Student: How does a binder grip a site that combines an exposed strand edge, greasy side chains and charged helix residues? The target is a bacterial transcriptional regulator: MKAIIEVKRRGSVFNPARKQIAEAGRGRTPDYRLSFESARTLFAELTPARLDLLNTLRGLGPSSVYALAKAAGRNYSNVHTDIARLTELGLVDRNEDDTVEVKFNAVEIRMALEQAA

The starting minibinder is: GSIEEVSRKEFIEIVEELASEEAAEAIEEILEIFGRSKYVFRFFFDPETKELKIVFASSSSSDFRFRIIMAYGDEEEEEEEEEE

The two are predicted to dock like this:
Amino acid sequence: MKAIIEVKRRGSVFNPARKQIAEAGRGRTPDYRLSFESARTLFAELTPARLDLLNTLRGLGPSSVYALAKAAGRNYSNVHTDIARLTELGLVDRNEDDTVEVKFNAVEIRMALEQAA
Amino acid sequence: GSIEEVSRKEFIEIVEELASEEAAEAIEEILEIFGRSKYVFRFFFDPETKELKIVFASSSSSDFRFRIIMAYGDEEEEEEEEEE
Repeated sequence: MKAIIEVKRRGSVFNPARKQIAEAGRGRTPDYRLSFESARTLFAELTPARLDLLNTLRGLGPSSVYALAKAAGRNYSNVHTDIARLTELGLVDRNEDDTVEVKFNAVEIRMALEQAA
Repeated sequence: GSIEEVSRKEFIEIVEELASEEAAEAIEEILEIFGRSKYVFRFFFDPETKELKIVFASSSSSDFRFRIIMAYGDEEEEEEEEEE
């Protein structure tokens, strides 16, 4: 499974529900899809520190935010903020036991060449 | 198509030609920001599909893979592959 993160043209907002329905209809687990209006907006949210955190968490498996912060060598409060935002974006899953995890092993950022904004 | 590895300079020039100077500058800014981390970059171009790819290479043993893909207007392969 991978996270597919797309930059979509203004006025042509993403249509992830239709794509996820088609994948499910074939019996495949859908890839996660997320869209941003521009590359600038995308990388304002998906900073190097946050992408590194996803990589670290993927390597740990389900972990507390405390364990993640220590593994990342980062301040707990900042990691907590980053994880909260990544969870809102759907890139981190929070389990019933309050651990967090990354269920995908690949992030593909896809951008159209027609123009960057 | 036959994807080919290119230099960072060639990659940026191709982005400028196929998209815009603004897109090339945005990509350069991203590469500068990520270049301060432990990641190194490999750049690829497929002249048949016009697909551009950046692979973030790391010495980490994680199974995590990170890449940026830029493609021009041909939806045929990418959207149909989403069904898989």

Tutor: It must satisfy backbone hydrogen bonds and cover nonpolar surface without stranding charges. Here the binder's third strand pairs with target Asn105 to Leu113, while its second helix meets target Phe43 and Pro48. All structures are modelled, so every effect on binding is a prediction, not a measurement.

Student: What about S20T/F64L? Binder loop residue Ser20 has no steady contact, while Phe64 lies against target Leu54, Asn55, Arg58, Phe104, Asn105 and Val107.

Tutor: Predicted binding is stronger, and this becomes the baseline. Thr20 stays free. Leu64 keeps most of those neighbors and makes a backbone hydrogen bond to target Asn55. Leucine may fit more comfortably, though neither swap is tested alone.

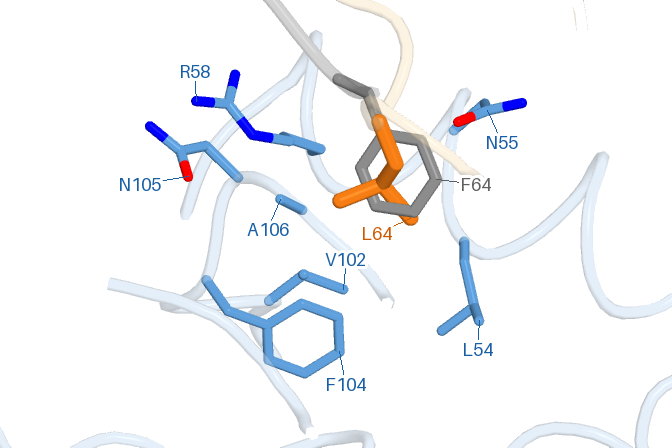
F64L near target Leu54, Arg58 and Phe104, with the old side chain gray, the new orange and target residues blue. Only one of the repeated predictions is pictured each time, with dashes for its possible hydrogen bonds; the text follows the consensus of the predictions, so the two can differ.

Student: And E29Q/I68T? Binder Glu29, in the second helix, forms a salt bridge with target Arg40; strand residue Ile68 touches target Phe43 and Ile109.

Tutor: This mutant is far less likely to bind, by the model, so the baseline stands. No reliable pose emerges, leaving its contacts unknown. Removing a charge pair or putting a hydroxyl among greasy groups could each be responsible.

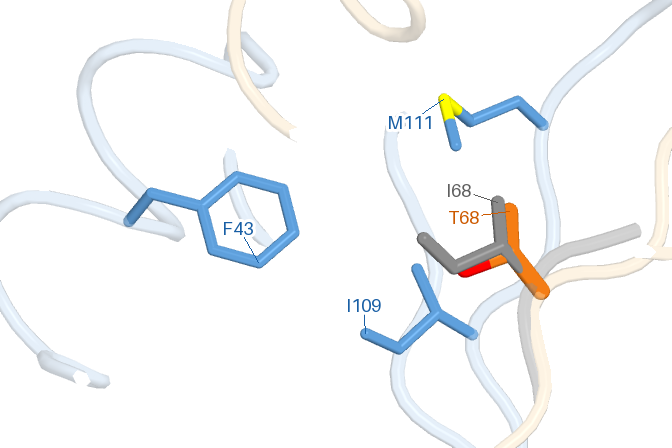
I68T beside target Phe43, Ile109 and Met111.

Student: E22F/L64A? Binder Glu22, in that helix, grazes target Ala117, and Leu64 sits between target Leu54 and Phe104.

Tutor: It is a much poorer predicted binder and is dropped. Neither new residue holds a steady contact, and the pose shifts. Alanine is probably too short to fill leucine's space.

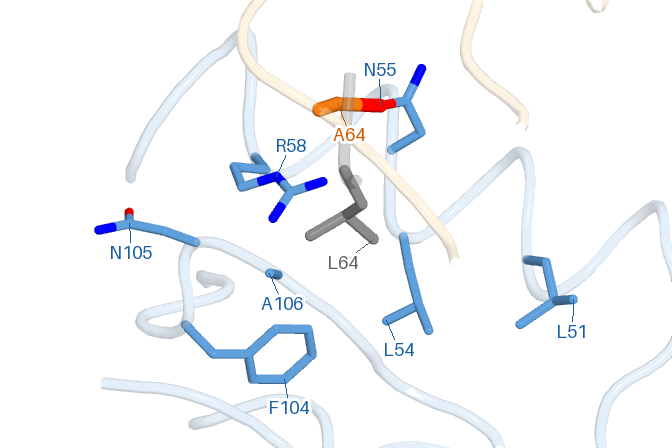
L64A near target Leu54, Asn55 and Phe104.

Student: A26F/I68M? Binder helix residue Ala26 brushes target Arg40, Ala116 and Ala117; Ile68 meets target Phe43 and Ile109.

Tutor: Predicted binding is weaker, so neither stays. Phe26 reaches target Phe43 and Pro48, but Met68 retains only Ile109. Flexible methionine may fill this spot less well than branched isoleucine.

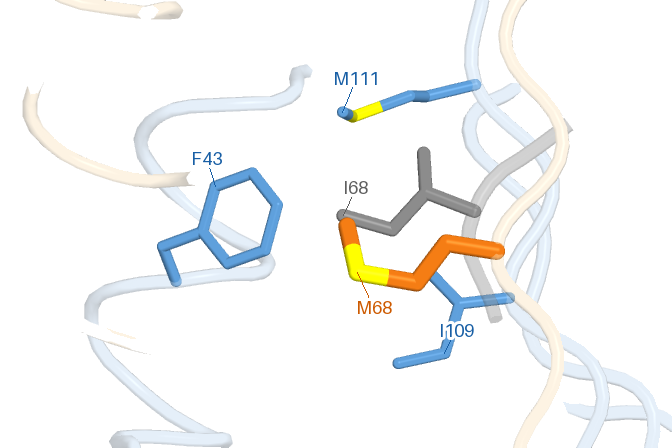
I68M beside target Phe43 and Ile109.

Student: L18K/E76S? Binder Leu18, in the first helix, rests on target Leu113; tail residue Glu76 has no steady partner.

Tutor: Predicted binding is about unchanged, and the baseline remains. Lys18 only skims target Leu113 and Glu114, and Ser76 stays free. Leucine's contact appears dispensable.

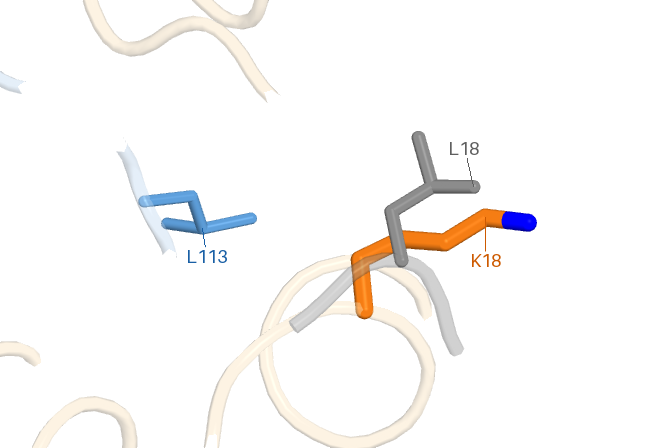
L18K beside target Leu113.

Student: A23Q/Y39F? Binder helix residue Ala23 touches target Ala116. Loop residue Tyr39 contacts target Leu51 and hydrogen-bonds to Asp52.

Tutor: The mutant is about as likely to bind, by the model, and is not kept. Phe39 loses that bond, while Gln23 bonds to the backbone of target Ala112 and Glu114. The gain may offset the loss.

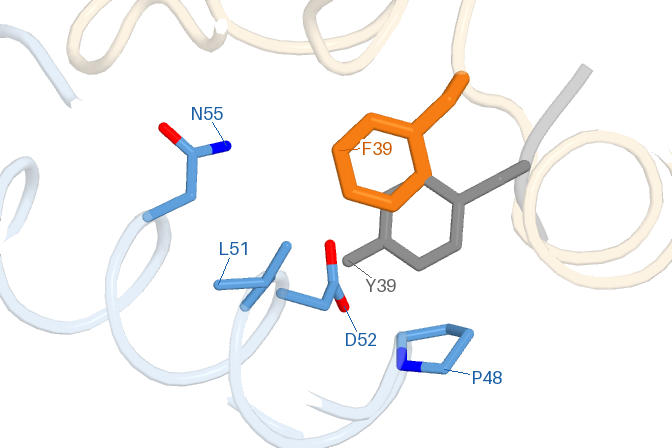
Y39F near target Pro48, Leu51 and Asp52.

Student: A19L/E22M? Binder loop residue Ala19 touches target Leu113, and Glu22 grazes target Ala117.

Tutor: This is a poorer predicted binder, so the baseline holds. Leu19 still meets target Leu113, while Met22 finds no steady partner. The added grease seems to buy nothing, and binder Phe34 and Tyr39 lose contacts elsewhere.

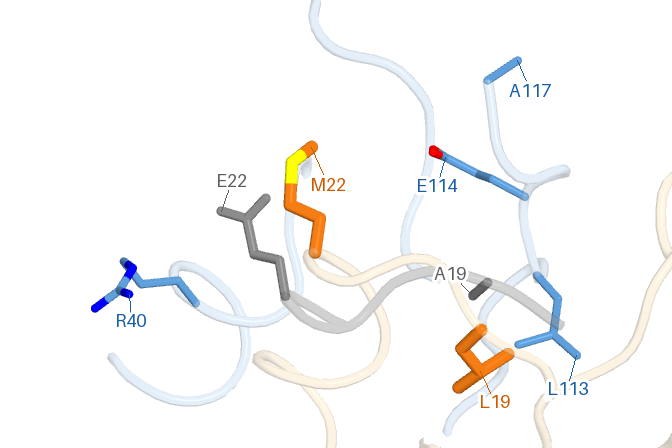
A19L/E22M near target Leu113 and Ala117.

Student: S62R/D63N? In the loop before the pairing strand, binder Ser62 skims target Asn55, Arg58 and Gly59, and Asp63 touches Asn55.

Tutor: Predicted binding is stronger, and both swaps enter the baseline. Arg62 only brushes target Asn55, but Asn63 hydrogen-bonds with it and nestles against Arg58 and Gly59. An amide both donates and accepts hydrogen bonds, which may suit this helix, although the swaps share the credit.

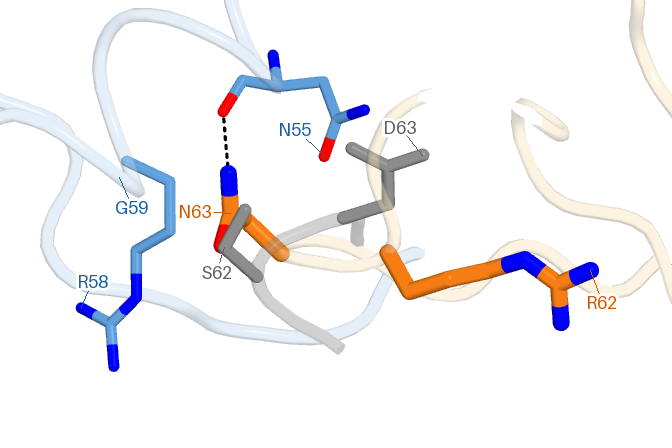
S62R/D63N beside target Asn55, Arg58 and Gly59.

Student: Y39R/F66L? Binder Tyr39 bonds to the side chain and backbone of target Asp52; strand residue Phe66 covers target Leu51 and Val107.

Tutor: The mutant is less likely to bind, by the model, and is set aside. Arg39 forms a salt bridge with target Asp52, but Leu66 loses target Leu51. An exposed charge pair may not repay the lost packing and hydrogen bonding.

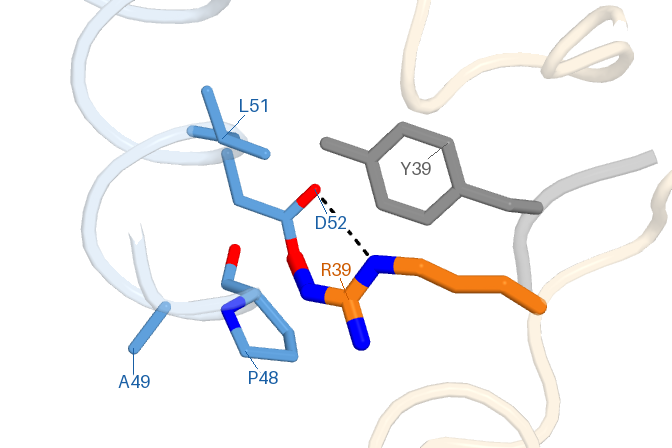
Y39R near target Pro48, Leu51 and Asp52.

Student: A23L/F66I? Binder Ala23 now grazes target Leu113, Ala116 and Ala117, and Phe66 covers target Leu51 and Val107.

Tutor: It is a better predicted binder and becomes the baseline. Ile66 keeps both partners, unlike leucine, and its branching suits a strand. Leu23 makes only light contacts, but binder Thr20 gains backbone pairing with target Leu113, and binder Ile27 reaches target Met111. Either swap could be helping.

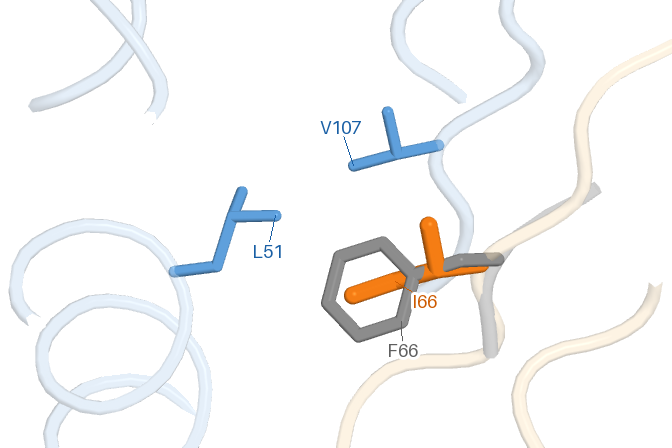
F66I beside target Leu51 and Val107.

Student: I33N/E76L? Binder helix residue Ile33 leans on target Pro48, while Glu76 has no steady contact.

Tutor: Predicted binding is weaker, so both are discarded. Asn33 still touches target Pro48, and Leu76 reaches target Met111 and Ala112, but binder Ala26, Ile27 and Phe34 lose contacts. A polar amide may seat the helix less well against proline's nonpolar ring.

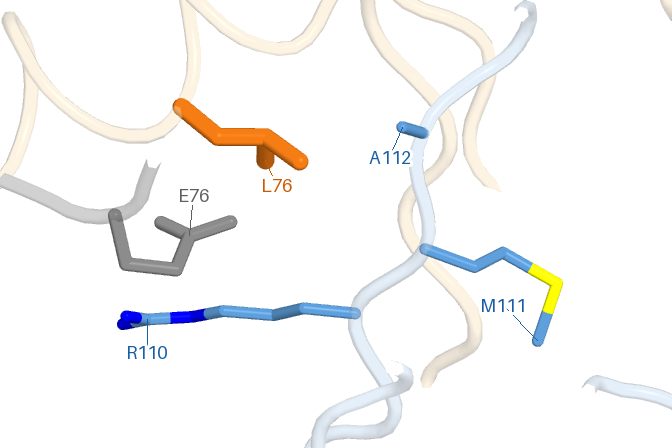
E76L near target Met111 and Ala112, with the old binder laid onto the new pose.

Student: L23Q/S60Q? Binder Leu23 lightly touches target Ala39 and Met111 to Leu113; loop residue Ser60 hydrogen-bonds to target Asp52 and Asn55.

Tutor: This mutant is less likely to bind, by the model, and the baseline stays. Gln23 bonds to target Ala112's backbone, but Gln60 loses the Asp52 bond, and binder Thr20 loses its backbone pairing. Those losses plausibly outweigh the gain.

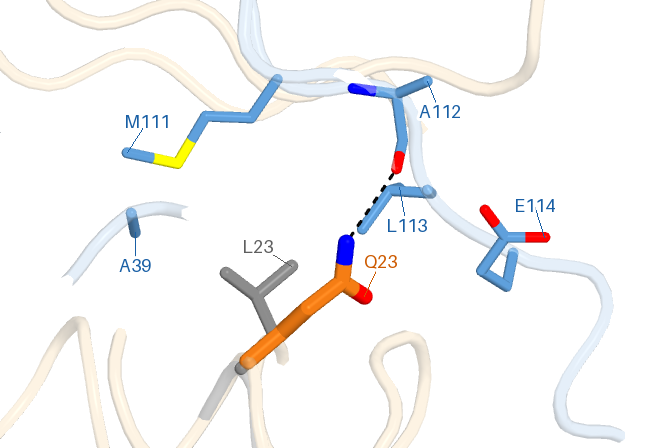
L23Q near target Ala39, Met111 and Ala112.

Student: S61Y/I68W? Binder loop residue Ser61 brushes target Asn55; Ile68 contacts target Phe43, Ile109 and Met111.

Tutor: It is a poorer predicted binder and is not adopted. Tyr61 bonds to target Asp52, and Trp68 adds target Leu42, yet the pose shifts and binder Thr20 comes unpaired. The bulky rings may push the binder out of position.

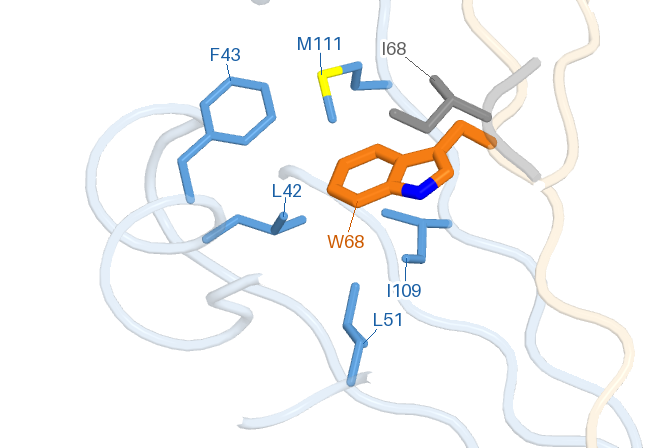
I68W among target Leu42, Phe43, Ile109 and Met111.

Student: F56L/I69M? Binder Phe56, in the second strand, grazes target Leu51. Ile69 touches target Glu108 and pairs with the Ile109 and Met111 backbone.

Tutor: Predicted binding is weaker, leaving the baseline in place. Met69 preserves those contacts and Leu56 has none steady, which explains little. Binder Ile27 and Ile68 lose target Met111, perhaps through altered packing within the binder.

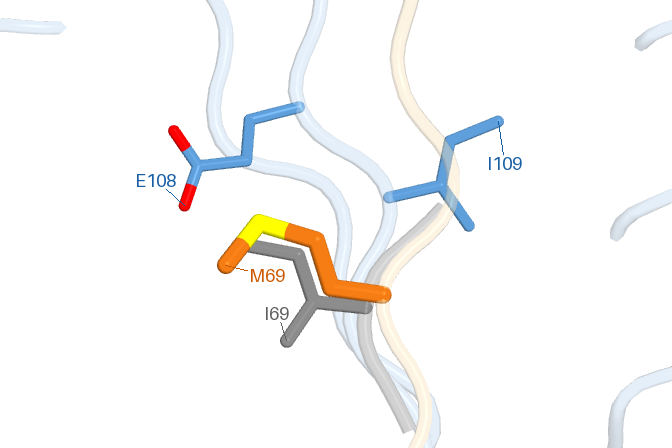
I69M beside target Glu108 and Ile109.

Student: A71Y/E77W? Binder strand residue Ala71 pairs with the backbone of target Met111 and Leu113; tail residue Glu77 sits near the like-charged target Glu6.

Tutor: The mutant is an about equal predicted binder and is not carried forward. Tyr71 keeps the pairing, and both rings rest on target Arg110, while binder Ile27 loses target Met111. Extra contact at this edge apparently adds little.

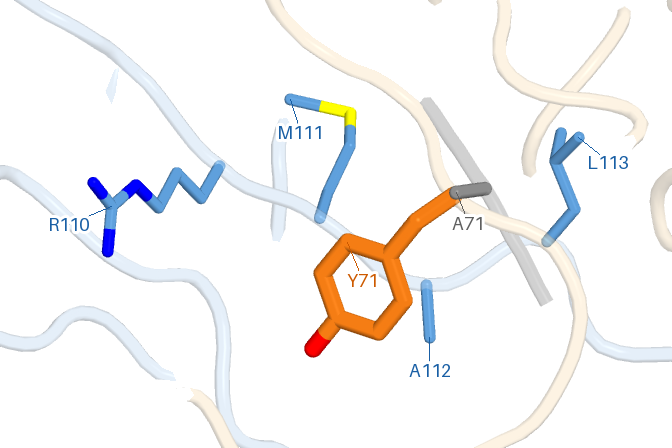
A71Y near target Arg110, Met111 and Ala112.

Student: Y39K/E77D? Binder Tyr39 touches target Pro48 and hydrogen-bonds to Asp52, while Glu77 lies near target Glu6.

Tutor: Predicted binding is weaker, so the baseline is retained. Asp77 has no steady contact. Lys39 forms a salt bridge with target Asp52, but neighboring binder Phe34 and Ser37 lose contacts. As with arginine, charge may be a poor substitute for the ring.

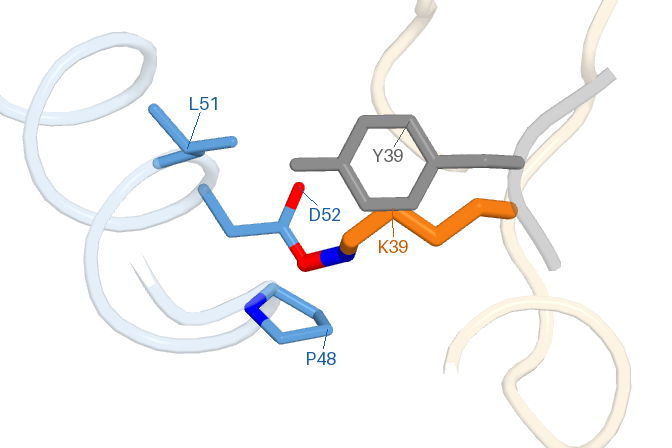
Y39K near target Pro48, Leu51 and Asp52.

Student: Which design comes out best?

Tutor: The one combining S20T/A23L/S62R/D63N/F64L/F66I, a far better predicted binder than the start, with a confidently modelled interface: GSIEEVSRKEFIEIVEELATEELAEAIEEILEIFGRSKYVFRFFFDPETKELKIVFASSSSRNLRIRIIMAYGDEEEEEEEEEE

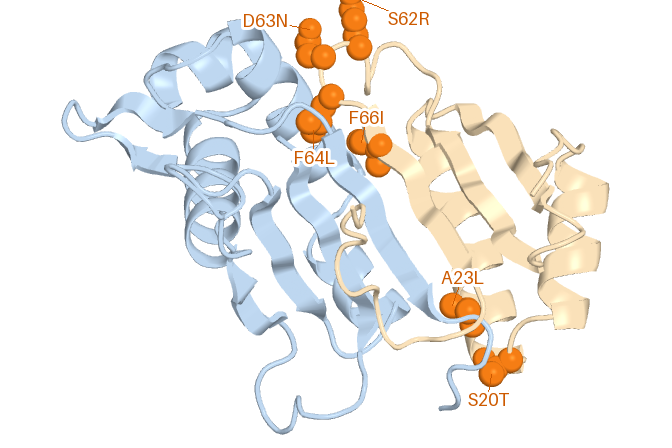
The whole final complex, target pale blue and binder pale orange, with side chains that differ from the start as orange spheres.

Student: So what does this target want?

Tutor: The predictions favor a binder strand, Arg65 to Ala71, paired along the target's edge, with medium-sized nonpolar side chains at the interface: Leu64 by target Leu54 and Phe104, Ile66 by Leu51 and Val107, and Ile68 by Phe43, Ile109 and Met111. On the binder's helix, they favor keeping Ile30, Ile33 and Phe34 over target Phe43 and Pro48, and Glu29 opposite target Arg40. Around target Asp52 and Asn55, they favor neutral hydrogen bonders: binder Tyr39, Ser60 and Asn63.

Since swaps come in pairs, individual blame is uncertain, but the predictions argue against alanine at binder position 64, threonine, methionine or tryptophan at 68, a positive charge at 39, and bulk added merely to touch more surface.